# Reading a nanobody interface on a DUF1905 domain

An isoleucine on a loop of the target, a bacterial DUF1905 domain-containing protein, sits amid aromatic and aliphatic side chains of the nanobody studied here. All structures and binding effects are computed estimates that only experiments could confirm.

Target sequence: MNNKTYEFIAEIKKVPDIDGAYIEFPYDIKQEFGKGRVKVSATFNGESYNGSLVNMGLKNEDGSICYIIGIRKDIRQKINKQVGEKIKVTIKERE

Starting nanobody: DVQLQASGGGSVQAGGSLRLSCVASQNVDGMMYVGWYRQVPGSQRERVALIFVDEITYAGSVEGRFTISRDNAKNSIYLQMNNLKPEDSAVYYCRAYKGRSYWGQGTQVTVSS

This is the structural model for those sequences.
Amino acid sequence: MNNKTYEFIAEIKKVPDIDGAYIEFPYDIKQEFGKGRVKVSATFNGESYNGSLVNMGLKNEDGSICYIIGIRKDIRQKINKQVGEKIKVTIKERE
Amino acid sequence: DVQLQASGGGSVQAGGSLRLSCVASQNVDGMMYVGWYRQVPGSQRERVALIFVDEITYAGSVEGRFTISRDNAKNSIYLQMNNLKPEDSAVYYCRAYKGRSYWGQGTQVTVSS
């Protein structure tokens, strides 16, 4: 298990056609964790969230896989942020 | 391209239960979202239940009675429908989104009084 904590600024992105949102993870999770799907403990502007880093078919500009984590509506409401706004994200692998 | 095969519909009396299944031709854990929709003739297709990553949502009319789930090992999504009402009669369609929407062929649910 990787004990590294990742910290970065990210924009809240809209899921097509539904009321959902996600954050792009700016690293390759196969390289960082040796897995294609990773359970994580995250914070969004300090608000805790247990989720997963996943491949949902998105690509970065260079054609590499863009991994994401979902950010629930109740979390967006609690931190008073909406789609299009930037937030501070921390990510750490969990069991 | 993703192909979806829906099954499990049928006729049941009010108060009964049915379990719908939808088998995908690709891993469902690679779909941005998956869900169930339903349509009665003359109406728009309406969302019944949706899974987006770890977030599940339901239409208000089915909350507490229907449960969506998925089994990534079987490339399947399910809709457990309990305490069925005549108003639940419809063709039910599974949906998966992976760059675009893919739809199952539909399965008829008929609930009689």

Numbering runs sequentially along each chain, without an antibody scheme. The isoleucine is target I18, contacted by binder Y33, L50 and F52. Nearby, binder R95 forms a salt bridge with target D17, and binder Y97 rests on target P16.

Every replacement is in the binder. Each design is built on and compared with the reference, the best design so far, which is initially the starting nanobody.

## CDR1 and CDR2 across the site

What does M32L do to binding?

Prediction: Nothing notable; binding holds steady. In CDR1, M32 lies against target V15, M56 and L58. The shorter leucine keeps only V15 as a packing partner, while a backbone hydrogen bond forms with target M56. These changes may offset each other. The reference keeps methionine.

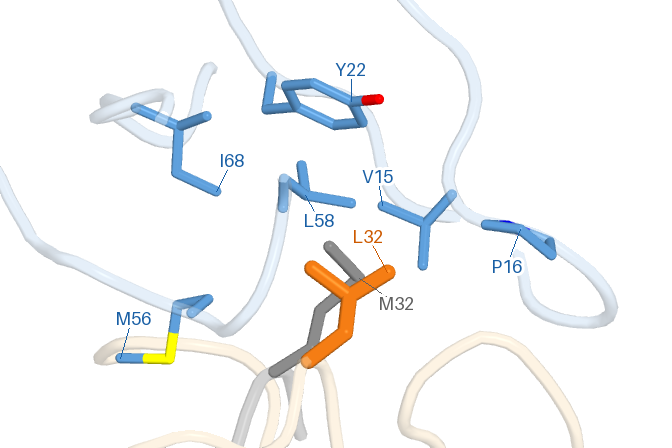
M32L beside target V15, M56 and L58, with the old side chain in gray, the new one in orange and target residues in blue. Each close-up shows one of several predicted models, with close polar atoms joined by dashes; the description keeps to bonds found in a majority of the models.

Suppose V53P were present. Would the nanobody become a poorer binder?

Prediction: Yes, a poorer one. V53, in CDR2, only grazes target M56, yet with proline the complex cannot be placed reliably. Proline restricts the backbone and removes its amide hydrogen, so it may distort the loop, though the uncertain model cannot show this. Valine stays.

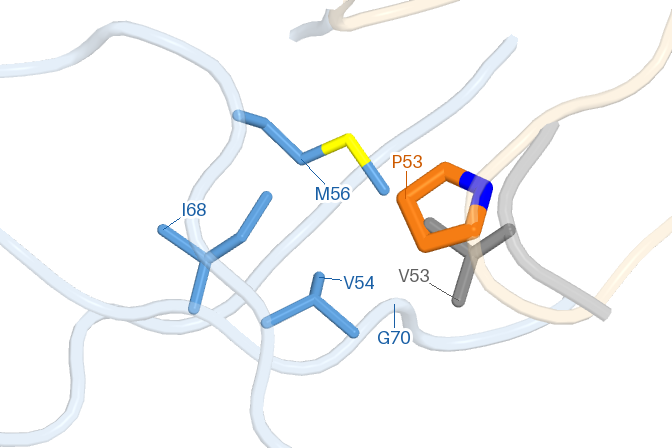
V53P with target V54, M56, I68 and G70.

Up, down or flat: how does D54G affect binding?

Prediction: Down. Binder D54, also in CDR2, brushes the target stretch from Y49 to S52, whereas glycine makes no lasting contact. So light a touch hardly explains the decline; the lost charge or a floppier loop might. The replacement is dropped.

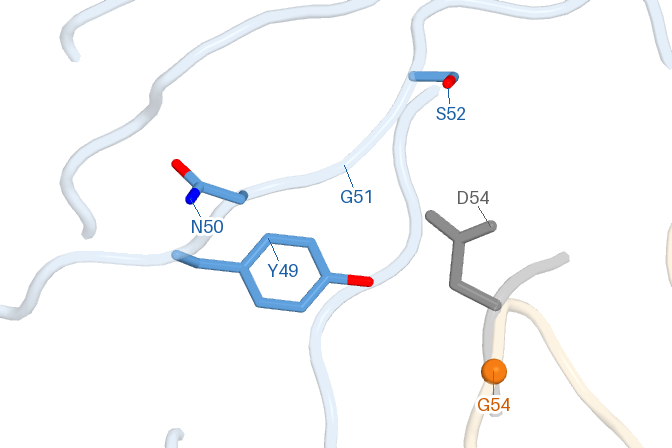
D54G near target Y49, N50, G51 and S52.

Give a verdict on Y33H + F52Y: tighter, looser or the same binding?

Prediction: Looser. Histidine in CDR1 preserves Y33's packing on target V15 and I18 and its hydrogen bond to the P16 backbone. Tyrosine in CDR2 also keeps V15 and I18, but trades F52's contacts with target A21 and G70 for G20. Added packing from binder M32 and V53 does not compensate. Both replacements make a hydrophobic contact more polar, so either could be responsible, and neither is kept.

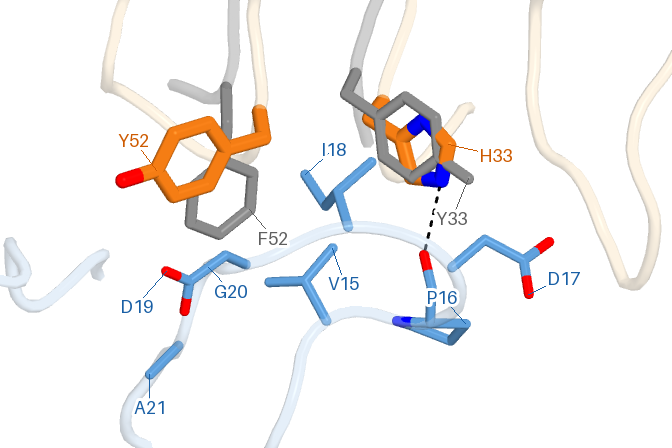
Y33H + F52Y along the target segment from V15 to A21.

Is F52M deleterious to binding?

Prediction: Yes, deleterious. Like tyrosine, methionine holds target V15 and I18 and picks up G20 while leaving A21 and G70. Since methionine is nonpolar, greasiness alone seems insufficient, and the flat, unsubstituted phenyl ring probably fits this patch better. F52 remains.

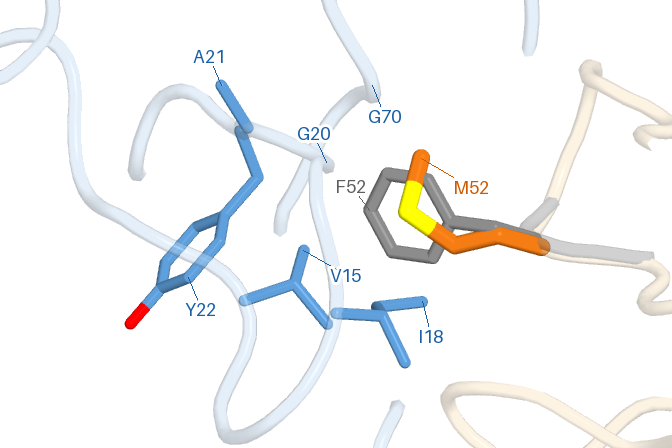
F52M among target V15, I18, G20, A21 and G70.

## The edge near target M56 and the contact with target I18

What does G30T do to binding?

Prediction: It strengthens binding. G30, in CDR1, skims target N55 and M56, and threonine skims only M56, so contacts do not account for the gain. A β-branched residue may steady a loop that glycine leaves flexible. G30T enters the reference.

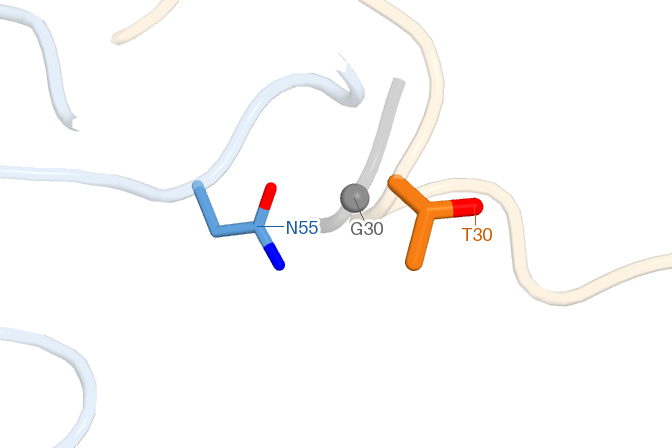
G30T near target N55.

With M31I, would the nanobody become a poorer binder?

Prediction: No, about as good as before. Both side chains at this CDR1 position make only marginal contact with target M56, which may be why the exchange matters little. Elsewhere, binder F52 swaps target G70 for Y22, and binder D54 loses a salt bridge that it makes with target R37 in the reference. The design is not adopted.

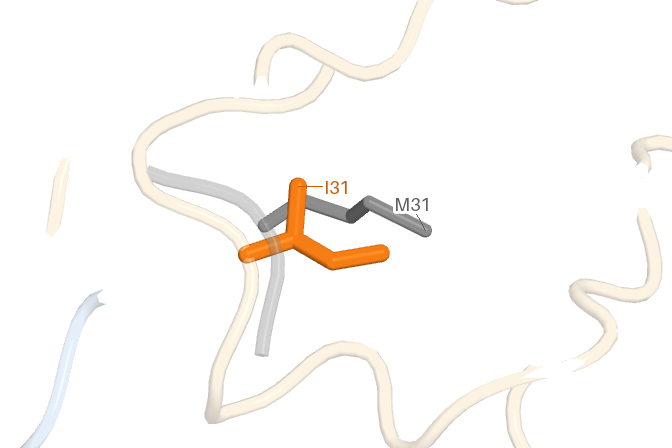
M31I, with no target residue close enough to be drawn.

Does binding go up, go down or stay flat with M31I + L50V?

Prediction: Up. I31 again only brushes target M56, and valine at CDR2 position 50 packs on target I18 as leucine does. Binder E55 gains a hydrogen bond to the backbone of target K73, while binder D54 again loses target R37. Because M31I alone is neutral, the benefit probably comes from L50V, alone or in combination. The smaller side chain may let CDR2 settle differently. Both replacements join the reference.

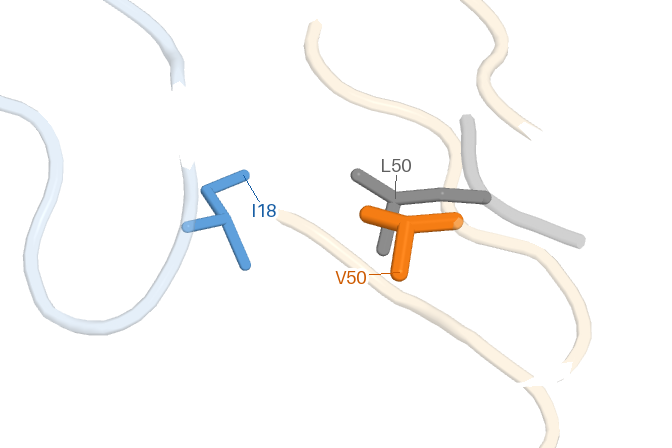
L50V against target I18.

What is the verdict on M32E: tighter, looser or the same?

Prediction: The same. Glutamate gives up methionine's hydrophobic contacts with target V15, M56 and L58, instead forming a salt bridge with R37 and packing on V54. The nanobody shifts, bringing its F52 and Y97 onto target M56 and taking F52 off target A21. One set of interactions appears to substitute for another, and the reference retains M32.

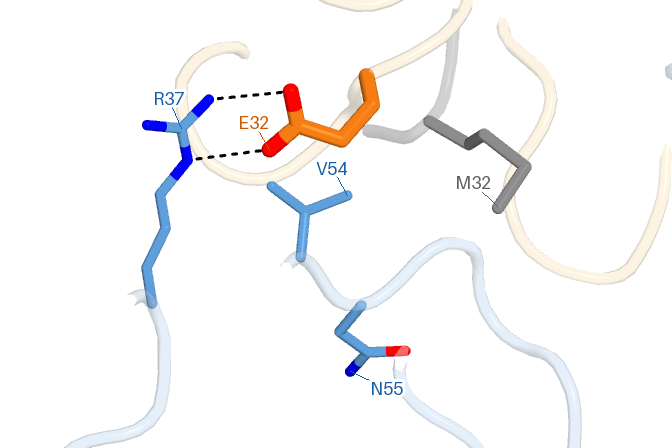
M32E near target R37, V54 and N55, with the old binder laid onto the new pose.

Is D29R deleterious to binding?

Prediction: No, it is neutral. D29 of CDR1 lightly touches target R37, N55 and M56. Arginine packs against R37, bringing two positive charges together, and binder F52 slips off target I18. Packing may balance repulsion, or water may screen the charges at this edge. Aspartate stays.

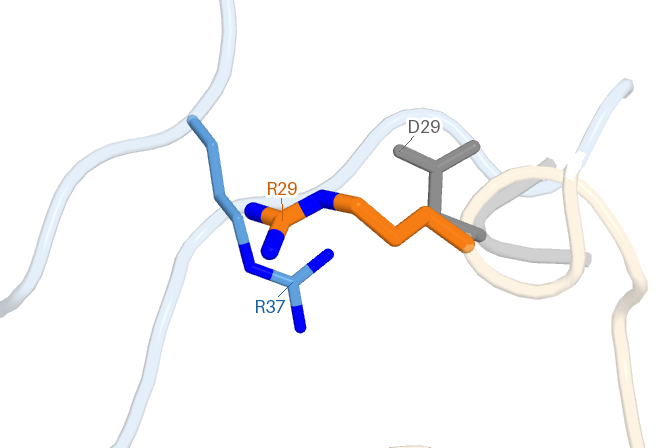
D29R beside target R37.

## The contact with target P16 and the target's strands

What does Y97F do to binding?

Prediction: Little; binding holds steady. Either ring at this CDR3 position packs on target P16, a common pairing of aromatic residues with proline, so the hydroxyl seems dispensable. Binder F52 loses its contact with target I18 without evident cost. The reference is unchanged.

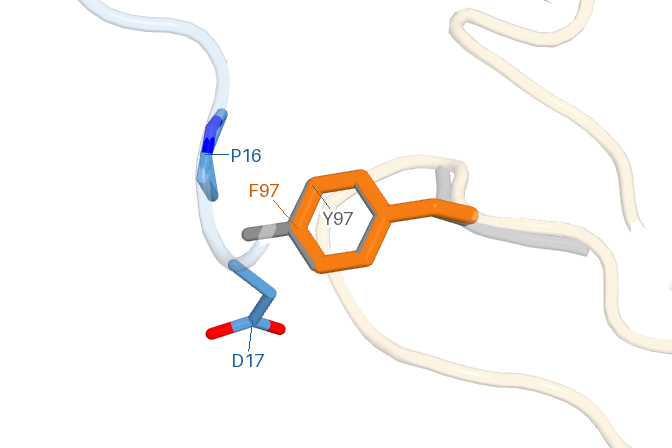
Y97F beside target P16 and D17.

Suppose T30I + V50L were present. Would the nanobody become a poorer binder?

Prediction: Yes, a poorer one. Isoleucine stays peripheral, grazing target N55 and M56 as threonine does in this reference, plus G57. Leucine still meets target I18. Binder E55 loses its hydrogen bond to the target K73 backbone, while binder D54 gains one to the target S52 backbone. This fits a preference for valine at position 50, but T30I could also contribute. Both are discarded.

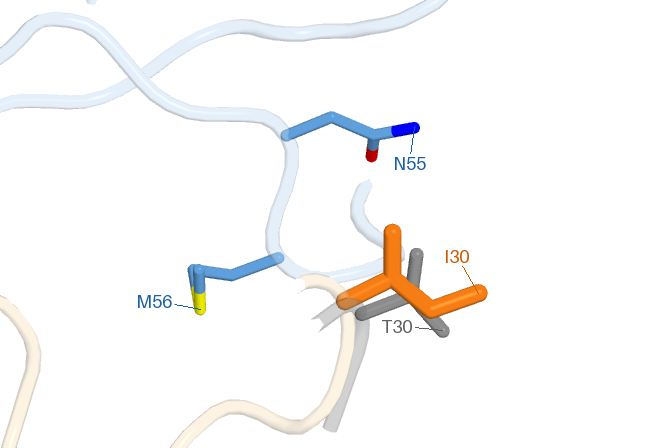
T30I near target N55 and M56.

Up, down or flat: how does V53M affect binding?

Prediction: Up, by a wide margin. Where valine hardly reaches target M56, methionine extends onto V54, I68 and G70 in the target's strands. Glycine has no side chain, so G70 plausibly leaves room for a long, flexible, nonpolar group to settle beside the valine and isoleucine. Binder D54 also gains a salt bridge with target R72. This design becomes the reference.

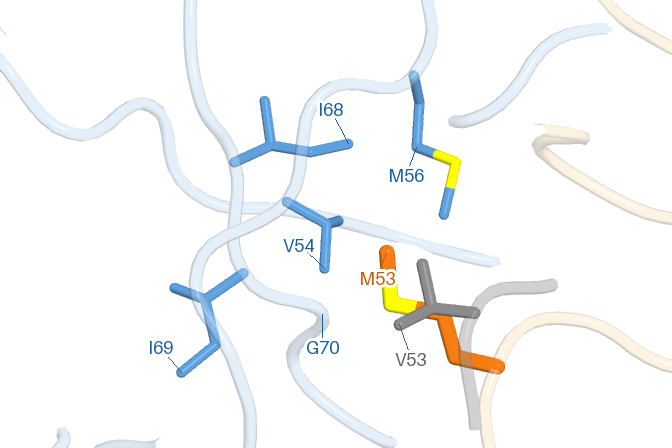
V53M with target V54, M56, I68 and G70.

Give a verdict on M53A: tighter, looser or the same binding?

Prediction: Much looser. Alanine loses target V54 and I68 and scarcely reaches G70. Binder V50 also comes off target I18, and the salt bridge from binder D54 to target R72 disappears. Together with the valine result, this suggests that position 53 needs reach as well as hydrophobicity, and that filling the patch supports neighboring contacts. M53 stays.

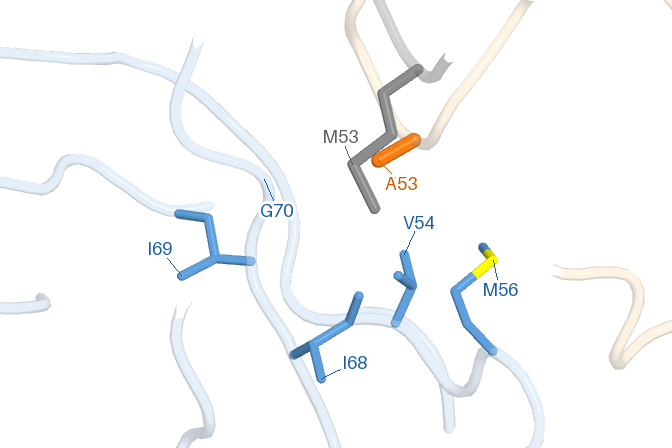
M53A facing target V54, I68 and G70.

With M53 in the reference, is Y97F deleterious to binding?

Prediction: No, it is neutral. Phenylalanine again takes over tyrosine's packing on target P16. The same outcome in two backgrounds supports the inference that the hydroxyl adds little. Tyrosine is retained.

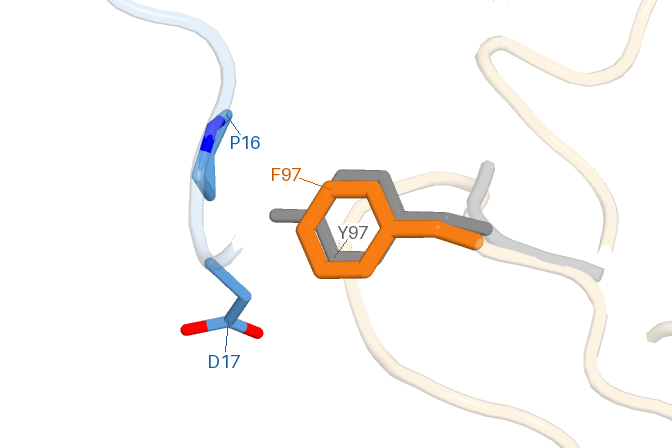
Y97F with target P16 and D17.

## Contacts toward target R72 and the V15 loop

What does M32P + D54G do to binding?

Prediction: It weakens binding greatly. In the reference, binder D54 now packs on target Y49 and R72, hydrogen-bonding to the first and forming a salt bridge with the second. Glycine keeps none of this. Proline in CDR1 leaves target V15 and L58, holds M56 and adds V54. The nanobody repositions, and new contacts, including binder Y37 with target D17 and binder T57 with target I18, fall short. D54G is unfavorable alone in the starting design, but proline's share here is unknown. Neither is carried forward.

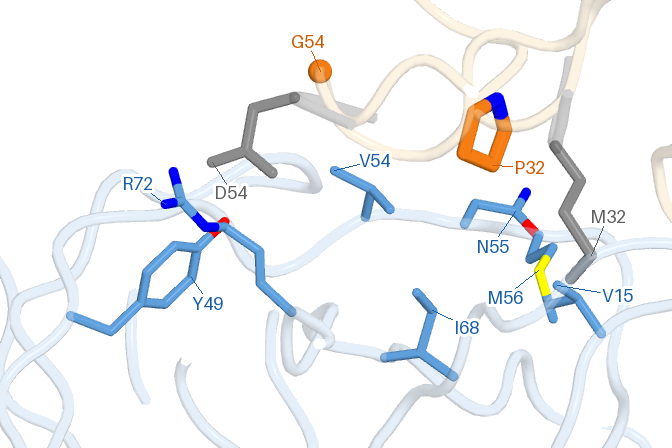
M32P + D54G with target V15, Y49, V54, M56 and R72.

Suppose Y97R were present. Would the nanobody become a poorer binder?

Prediction: Yes, a far poorer one. Arginine still packs on target P16 but gains no salt bridge with the adjacent D17. Binder M32 leaves target V15, M56 and L58 for V54, while binder F52 and the G99 backbone engage target M56. Since tyrosine and phenylalanine both serve, a flexible, charged chain probably cannot hold the arrangement that an aromatic ring supports. Y97 remains.

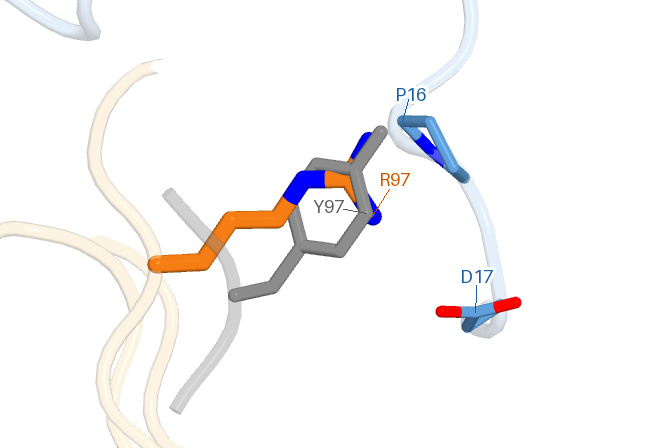
Y97R beside target P16 and D17.

Does binding go up, go down or stay flat with E55M?

Prediction: Down, steeply. E55, in CDR2, lies against target R72 and hydrogen-bonds to the K73 backbone. Methionine preserves the packing but offers neither that bond nor a negative charge beside these basic residues, which likely explains the loss. Binder D54 also stops packing on target Y49, and a new contact between binder M53 and target I69 does not make up the difference. Glutamate stays.

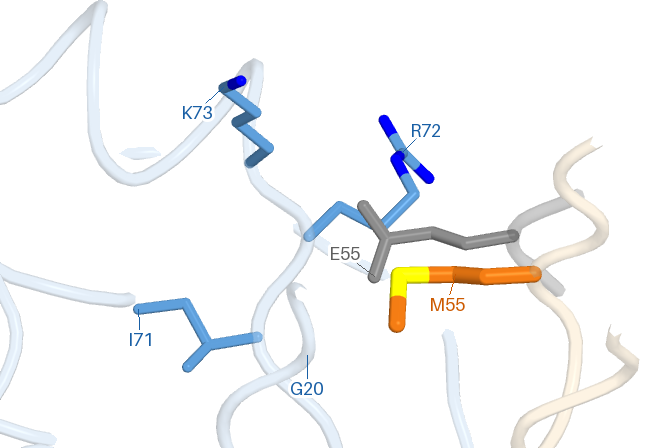
E55M beside target I71, R72 and K73.

## What this target wants from a binder

The best design overall carries G30T + M31I + L50V + V53M. It is predicted to bind far better than the starting nanobody, with a confidently modelled interface.

Final nanobody: DVQLQASGGGSVQAGGSLRLSCVASQNVDTIMYVGWYRQVPGSQRERVAVIFMDEITYAGSVEGRFTISRDNAKNSIYLQMNNLKPEDSAVYYCRAYKGRSYWGQGTQVTVSS

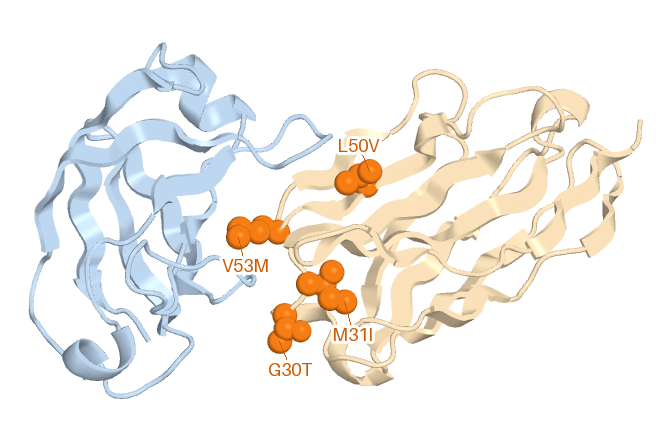
The whole final complex, with the target in pale blue, the binder in pale orange and side chains that differ from the start as orange spheres.

The predictions favor a hydrophobic center built largely from CDR2. Binder position 53 calls for a long nonpolar side chain, here methionine, that reaches target V54, I68 and G70. Position 52 favors phenylalanine against target V15, I18 and A21, and position 50 probably favors compact valine against I18. Binder Y33 packs on the same target loop and bonds to its backbone, although it is never varied alone.

Around that center, the predictions favor acidic residues at binder positions 54 and 55, facing target Y49, R72 and K73, and an aromatic ring at position 97 over target P16. The salt bridge from binder R95 to target D17 is present in both the starting and final designs, but its value is untested. CDR1 is more permissive: threonine is preferred to glycine at position 30, and positions 29, 31 and 32 tolerate the single replacements tried.

The predictions argue against proline or a short side chain at binder position 53, methionine at 52 or 55, glycine at 54 and arginine at 97.